Student: This site mixes greasy leucines and isoleucines with lysines and serines. How does a binder cover the nonpolar surface without stranding polar groups away from water?

Tutor: That is the problem posed by this anti-sigma factor antagonist from Oceanotoga. Every structure and outcome we discuss is a computed prediction, with no assay behind it.

Student: The target sequence is: MKCEYEQKLDNKVLLVKISGDFDVYFHKQIKDDLNTAIEREGSRYIILDFKNLNYIDSSGLGSLISLIKNTSSLSKKLCIISPKSNILKIFALTKLDQVLTIFKDYEEALKSYELN

The starting binder, 76 residues long, is: MVFREIIRRWLRSRRARRALERLVEESGISTPEEFAEGDEEEAQSQFPSALLNYDDDDGGDDVAEFLAIYLDVMAA

Backbone model:
């Protein structure tokens, strides 16, 4: 499991590339690290890049929901880009796709936010 | 009906039952049992928004157990 942080667009965007598994073993570490970065950085747009995320379970989903709530409480926007089909199926199965903001890739997210 | 089985399992877990009772209270439905007997499709569609509003003071353990039961039934 790895989280890589990148400031983009003159620090307007915090891009977080999450690799490996977002599960019972790592979900608290991922959540705590992300919350610390989101609270510390001035970026108003948080983009979680799921391109290399292979697995998520109920613990990971719970932490993801908590991250969305905390990000919203700071008046920041959070989205997910490039989730694999197995991850999308979990979102659809739980109906979480109805409350998650998901884009195909980074460029689609920028276009939707009018940041291009 | 699959969503009713999920609710029945939620009612057997102390943590999931607390989360369900909070969801039912916030949605304006009377009881967890009436929630299960009502419009199942509408109840299931309201579930994700209710999770975003759920105040889980114990670091999300209730939500995680809630979703674990949900996924266990849906994957069967």
């Amino acid at each position: 499991m790895k989280c890589e942080y990148e400031q983009k667009l003159d620090n307007k965007v915090l891009l977080v590339k999450i690799s490996g598994d977002f599960d019972v073993y790592f979900h608290k570490q991922i959540k705590d690290d992300l919350n610390t970065a989101i609270e510390r950085e001035g970026s108003r747009y948080i983009i979680l890049d799921f391109k290399n995320l292979n697995y998520i379970d109920s613990s990971g989903l719970g932490s993801l929901i908590s991250l969305i709530k905390n990000t919203s409480s700071l008046s920041k926007k959070l989205c997910i880009i490039s989730p694999k089909s197995n991850i999308l199926k979990i979102f659809a199965l739980t109906k979480l796709d109805q409350v998650l903001t998901i884009f195909k890739d980074y460029e689609e997210a920028l276009k939707s936010y009018e940041l291009n | 009906m699959v969503f009713r089985e999920i609710i029945r399992r939620w009612l057997r877990s102390r943590r999931a039952r607390r989360a369900l009772e909070r969801l039912v209270e916030e949605s304006g439905i009377s009881t967890p049992e009436e929630f299960a007997e009502g419009d199942e499709e509408e109840a299931q569609s309201q579930f994700p928004s209710a999770l975003l509003n759920y105040d889980d003071d114990d670091g999300g353990d209730d939500v995680a157990e809630f979703l674990a039961i949900y996924l266990d039934v849906m994957a069967a």

Tutor: Its fourth and fifth helices face the target. Each round changes the parent sequence, meaning the best design so far, and is judged against it.

Student: The first round has Q44L, F47Q and G60D. Binder Q44, in helix 4, rests against target K95, while F47 and G60 have no lasting contacts. Do these changes compromise predicted binding?

Tutor: Yes, severely. The variant has no reliable placement on the target, so we can't single out a cause. The parent stays.

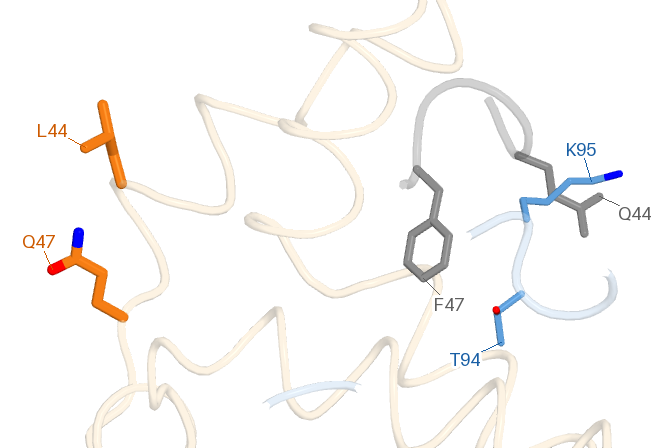
Q44L and F47Q near target T94 and K95, overlaid on the parent's pose, with old side chains gray, new ones orange and target residues blue. In every panel, a dashed line is a polar contact in that particular model; the text goes by what most predictions agree on, which may be fewer bonds.

Student: Next are L23V in helix 2 and G60E in helix 5. Neither old residue holds the target. Weaker or stronger?

Tutor: Stronger, by prediction, and this becomes the parent. Binder E60 forms a salt bridge with target K31, hydrogen bonds to H27 and S63, and lies against G62. V23 makes no steady contact, so I infer that the gain comes mainly from glutamate reaching this polar patch.

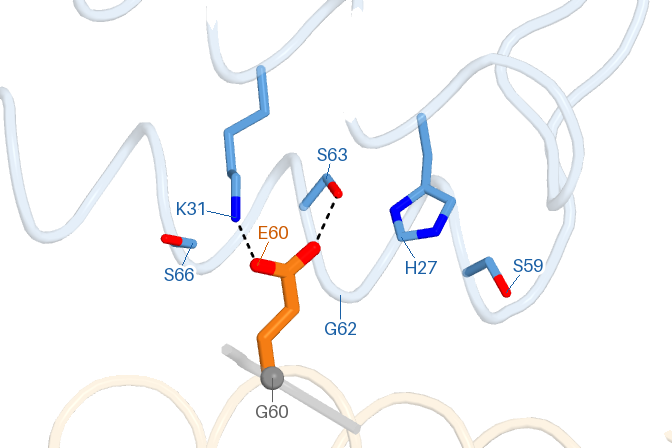
G60E beside target H27, K31, G62 and S63.

Student: Now E60D shortens that side chain, and A75E replaces a helix 5 alanine with no target partner. Harmful or helpful?

Tutor: Harmful in the model, so both are dropped. Binder D60 keeps the bridge to target K31 and bonds to S66, but loses H27 and S63. Aspartate may be too short to serve them all. E75 also puts a charge at the edge of target L93, which could share the blame.

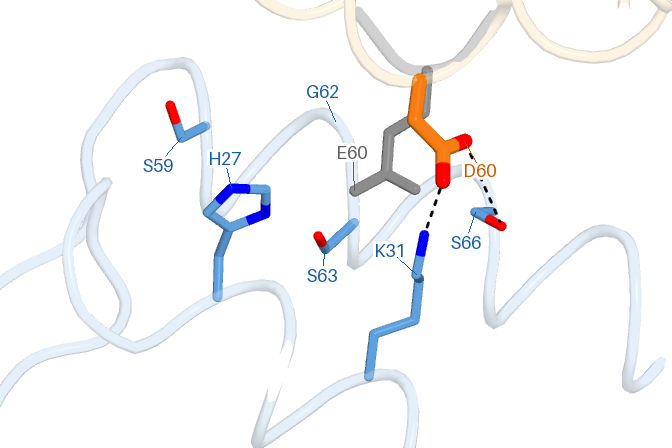
E60D among target H27, K31, S63 and S66.

Student: Take Q44N with D55T. Binder Q44 leans on target K95, and D55, in a loop, grazes K69. What is the impact on binding strength?

Tutor: Predicted strength decreases, and the parent stands. Binder T55 gains contact with target I65 and S66 and a backbone hydrogen bond to K69, but the shorter N44 hardly reaches K95. That loss, or removing an acid near K69, may outweigh the gains.

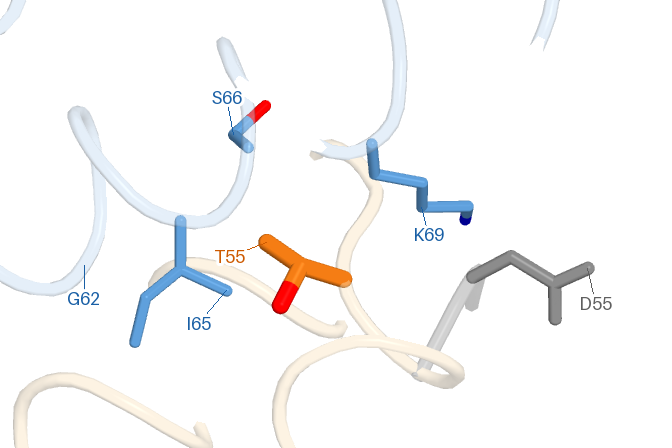
D55T near target I65, S66 and K69, with the old binder overlaid on the new pose.

Student: How is binding affected by P48Y and E60H? Binder P48, in helix 4, nestles against target K95, L96 and V99, and E60 holds the polar patch.

Tutor: Very negatively, the prediction says, with no dependable complex. Tyrosine may be too bulky for proline's spot, and histidine lacks the negative charge that pairs with target K31. We keep neither.

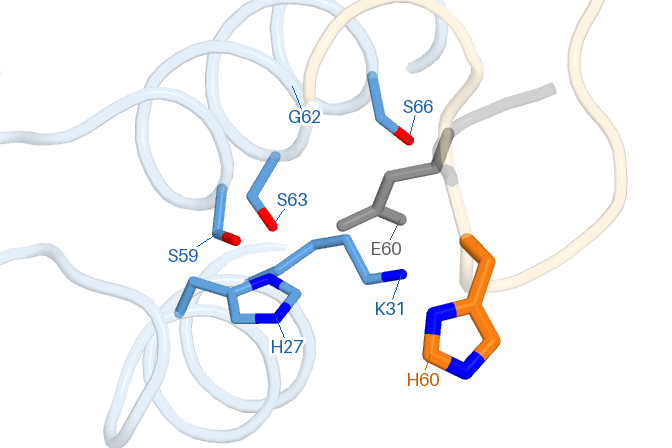
E60H overlaid on the parent's pose, near target H27, K31 and S63.

Student: Tell me what Q44L, S45T and P48A do to affinity. The old binder residues meet target K95, the fringe of Q98, and the K95, L96 and V99 cluster, respectively.

Tutor: They sharply lower predicted affinity, and the parent is unchanged. No convincing pose emerges, so there are no new contacts to explain why this combination suffers here.

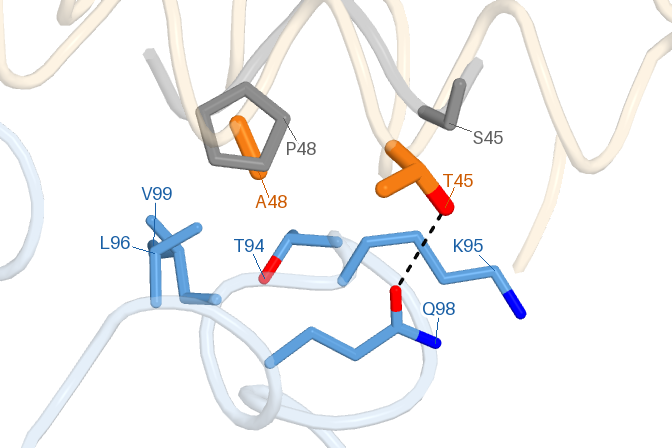
P48A and S45T near target K95, L96, Q98 and V99.

Student: Then P48S and A64N. Binder P48 sits in that same cluster, and the backbone of A64, in helix 5, hydrogen bonds to target S58. Do they compromise binding?

Tutor: Yes, heavily in the prediction, which leaves the binder's position uncertain. Serine brings a hydroxyl to a greasy spot, and asparagine may crowd a close backbone approach. Both are discarded.

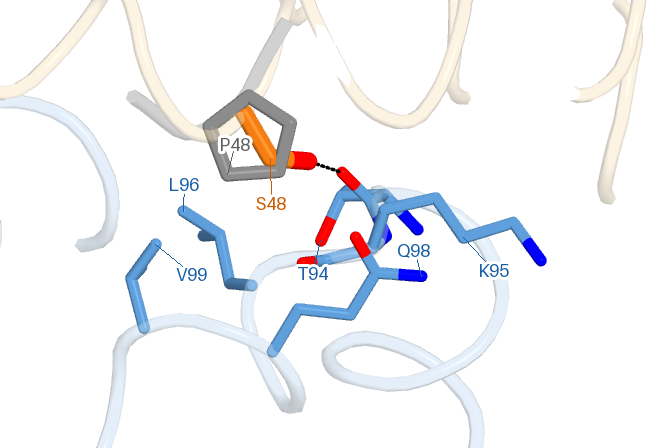
P48S facing target K95, L96 and V99.

Student: Consider S45T, L52Q, A68E and L71F. Binder S45 and A68 skim target Q98 and S58, L52 contacts I68 and V99, and L71 contacts L93 and T94. Weaker or stronger?

Tutor: Much weaker, as computed, with no trustworthy pose, so none carries forward. Glutamine gives up a hydrophobic contact, glutamate adds a charge and phenylalanine needs more room. Any of these might be responsible.

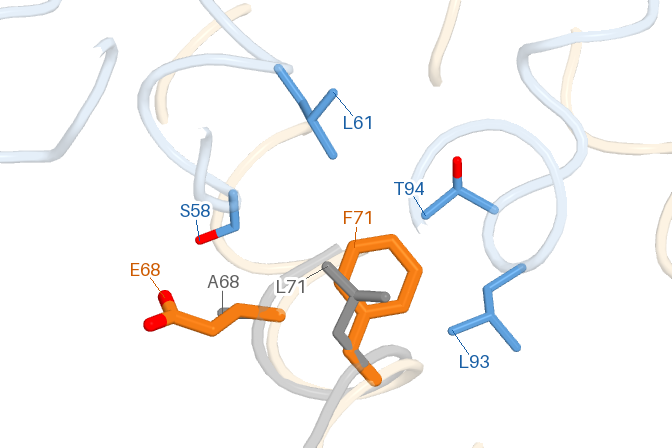
L71F and A68E overlaid on the parent's pose, near target S58, L61, L93 and T94.

Student: What about Y54V and Y70V? Binder Y54, in the loop, makes a backbone hydrogen bond to target K69. Y70, in helix 5, lies against L93 and T94 and bonds to the L93 backbone. Harmful or helpful?

Tutor: Predicted to be very harmful, and the parent remains. The model finds no settled arrangement. Valine has neither tyrosine's reach nor its hydroxyl, and its branching suits helices poorly, but we can't separate the two positions.

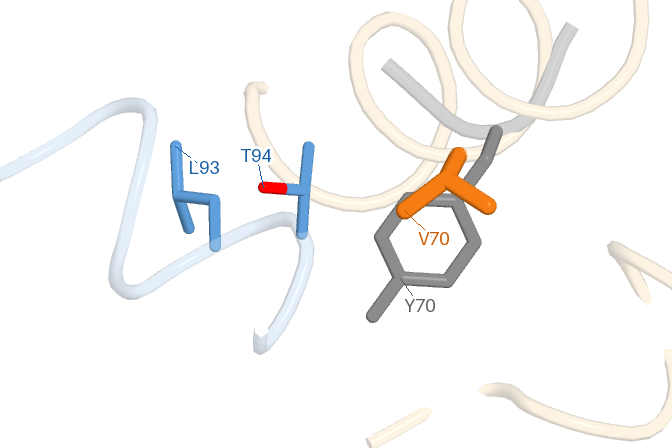
Y70V beside target L93 and T94.

Student: Now Q44N with A64K, at the binder's contact with target K95 and its backbone bond to S58. Identify the impact.

Tutor: Expected binding strength falls steeply, with no credible pose, and we drop both. Q44N still allowed a pose in an earlier round, so I suspect A64K. Like asparagine, lysine may not fit where the helix runs so close to the target.

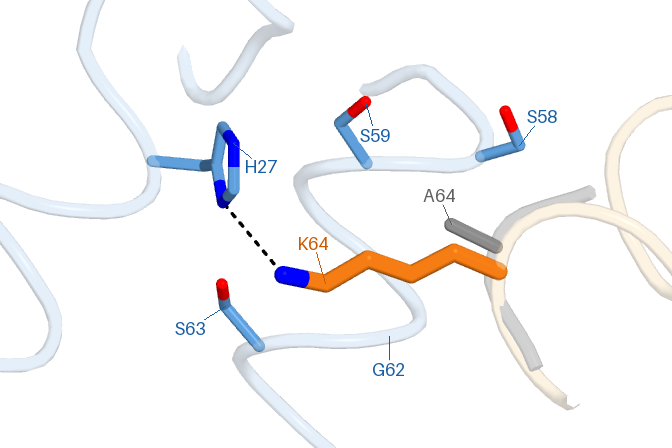
A64K near target H27, S58, S59 and G62.

Student: The next set is S45T, A68G, M74R and A75L. Binder S45, A68 and M74 only brush target Q98, S58 and L93, respectively, and A75 has no partner. How is binding affected?

Tutor: Positively, in the prediction, giving a new parent. Binder L75 now covers target I90 and L93. T45 has no steady contact, G68 and R74 remain marginal, and Y70 loses its hold on L93. The added hydrophobic contact is the likeliest benefit, though it isn't isolated.

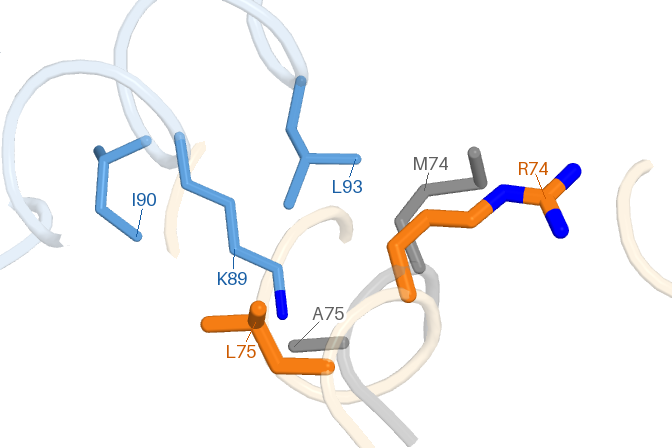
A75L and M74R by target K89, I90 and L93.

Student: Tell me what A19P, Q44L and P48A do to affinity. Binder A19, in helix 2, is off the interface, Q44 touches target K95, and P48 now touches K95 and V99.

Tutor: They raise predicted affinity and carry forward. Binder L44 lies along target K95, while A48 meets K95, L96 and V99. E41 gains a salt bridge to K95, and T45 a hydrogen bond to Q98.

Student: But Q44L, P48A and T45 appeared together before and fared badly.

Tutor: Yes, so context matters. This variant also has P19, G68, R74 and L75. Perhaps L75 steadies the complex enough for leucine to exploit the lysine's nonpolar stem and for alanine to settle in. P19 has no steady contact, and its role is unknown.

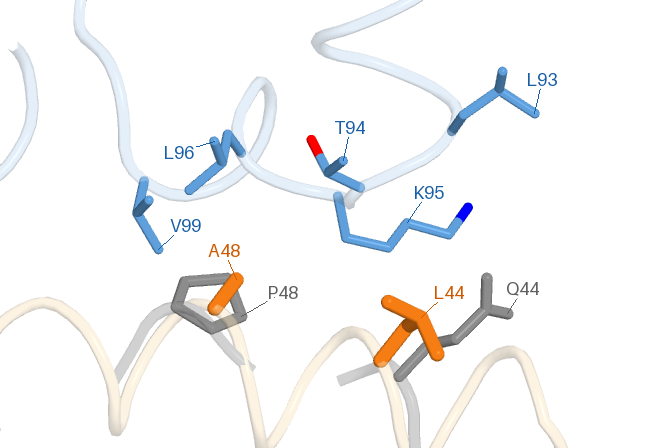
P48A and Q44L against target T94, K95, L96 and V99.

Student: Next come F3L, L44Q, T45S and G68A. Binder F3, in helix 1, is off the interface, L44 contacts target K95, T45 bonds to Q98, and G68 grazes S58. Do they compromise binding?

Tutor: Yes, the predicted loss is large, so the parent holds. Binder Q44, S45 and A68 keep similar contacts, and Y70 regains target L93 and meets T94, while L71 loses L93. That slip may matter, but the contacts hardly explain so large a drop.

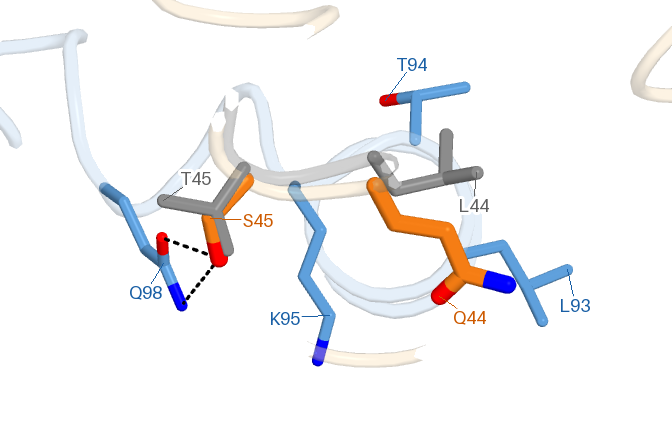
L44Q and T45S near target T94, K95 and Q98.

Student: M1S and A76Q alter the binder's ends, and D72A is in helix 5. None of the old residues steadily touches the target. Weaker or stronger?

Tutor: Far weaker in the model, with no reliable pose, and all are rejected. Interface contacts don't account for it, though an effect on the binder's own fold is possible.

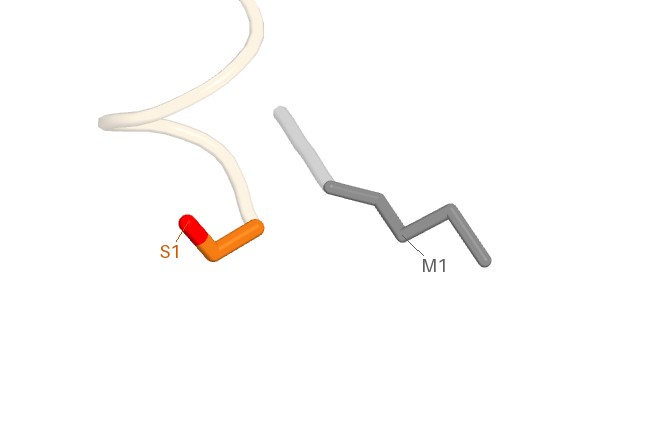
M1S, with no target residue close enough to draw.

Student: And T31S with E41S? Binder T31 is in a loop off the interface, while E41, in helix 4, touches target K95 and forms a salt bridge with it. Harmful or helpful?

Tutor: Helpful, by prediction, and this is the new parent. Binder S41 hydrogen bonds to target K95, and S31 has no steady contact. An exposed salt bridge may be worth little once the costs of shedding water and ordering a long side chain are paid, though T31S could contribute too.

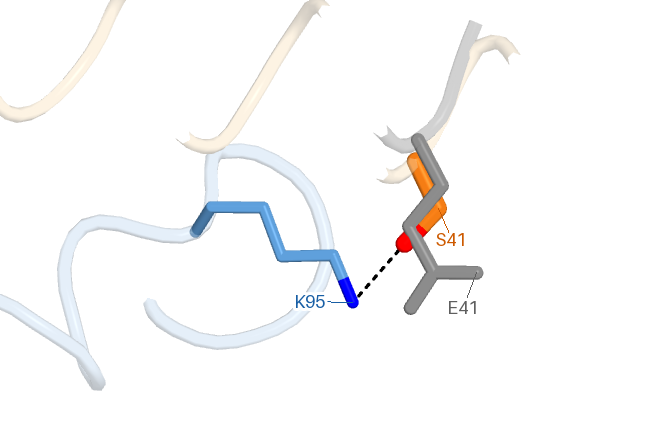
E41S next to target K95.

Student: Identify the impact of A48E and L75V. Binder A48 sits against target K95, L96 and V99, and L75 against I90 and L93.

Tutor: Computed binding strength drops greatly, no firm pose remains, and we keep the parent. Despite the nearby lysine, glutamate probably presses its charge against hydrophobic residues, and valine may fall short of leucine's partners.

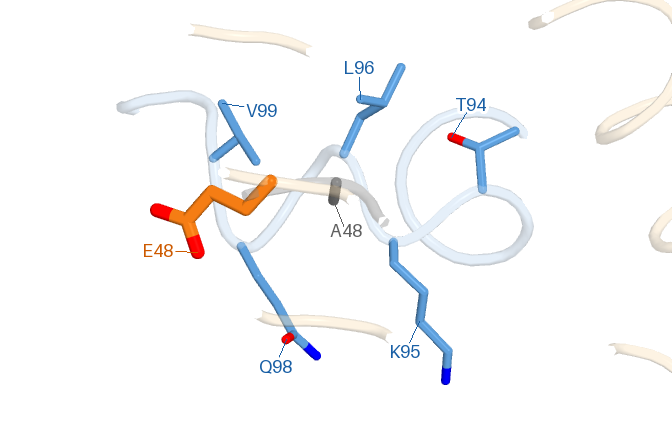
A48E facing target K95, L96 and V99.

Student: How is binding affected by I7V, S13E and Y70I? Binder I7, in helix 1, and S13, in a loop, are off the interface, and Y70 now just skims target L93.

Tutor: Very negatively, as predicted, so these are dropped. Binder I70 meets target T94, while L44 loses it. T45 and R74 gain contact with Q98 and L93, and V7 and E13 stay clear. As with valine, a branched residue at 70 may disturb the helix, but the contacts leave the cause open.

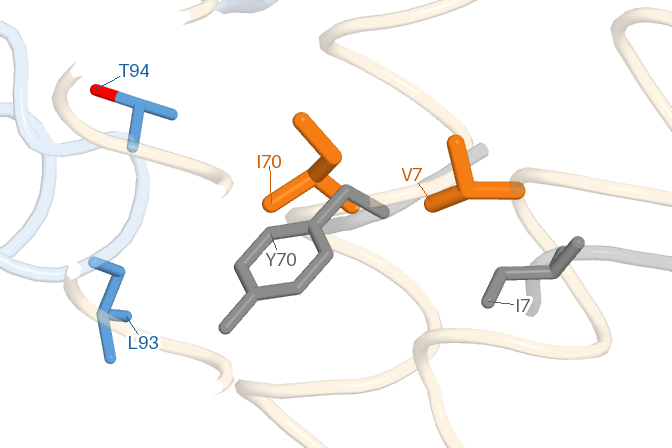
Y70I and I7V, with target L93 and T94.

Student: Which design comes out best overall?

Tutor: The parent made by T31S and E41S. It is predicted to bind far better than the start, with a confidently modelled interface: MVFREIIRRWLRSRRARRPLERVVEESGISSPEEFAEGDESEALTQFASALLNYDDDDGEDDVAEFLGIYLDVRLA

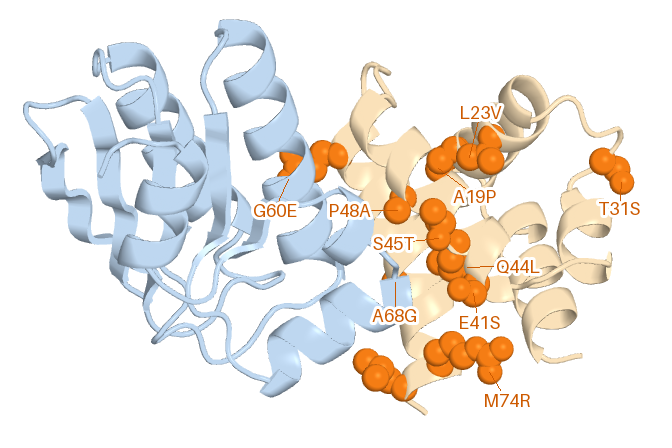
The whole final complex, with the target pale blue, the binder pale orange and side chains that differ from the start as orange spheres.

Student: So what does this target want from a binder?

Tutor: The predictions favor a hydrophobic face with polar anchors at its edges. Binder leucines 67, 71 and 75 cover target L61, I90, L93 and T94, and L52 covers I65 and V99. In the final context, L44 and a small A48 suit the stretch around K95 and L96, with S41 bonding to K95. Glutamate at 60 reaches target H27, K31 and S63, while the backbones of binder Y54 and A64 bond to K69 and S58.

They disfavor bulky or polar residues at 48 and 64, aspartate or histidine at 60, valine or isoleucine at 70, and glutamate or valine at 75. Those changes all came with others, so each warning is an inference, and a change that loses in one parent may be part of a gain in another.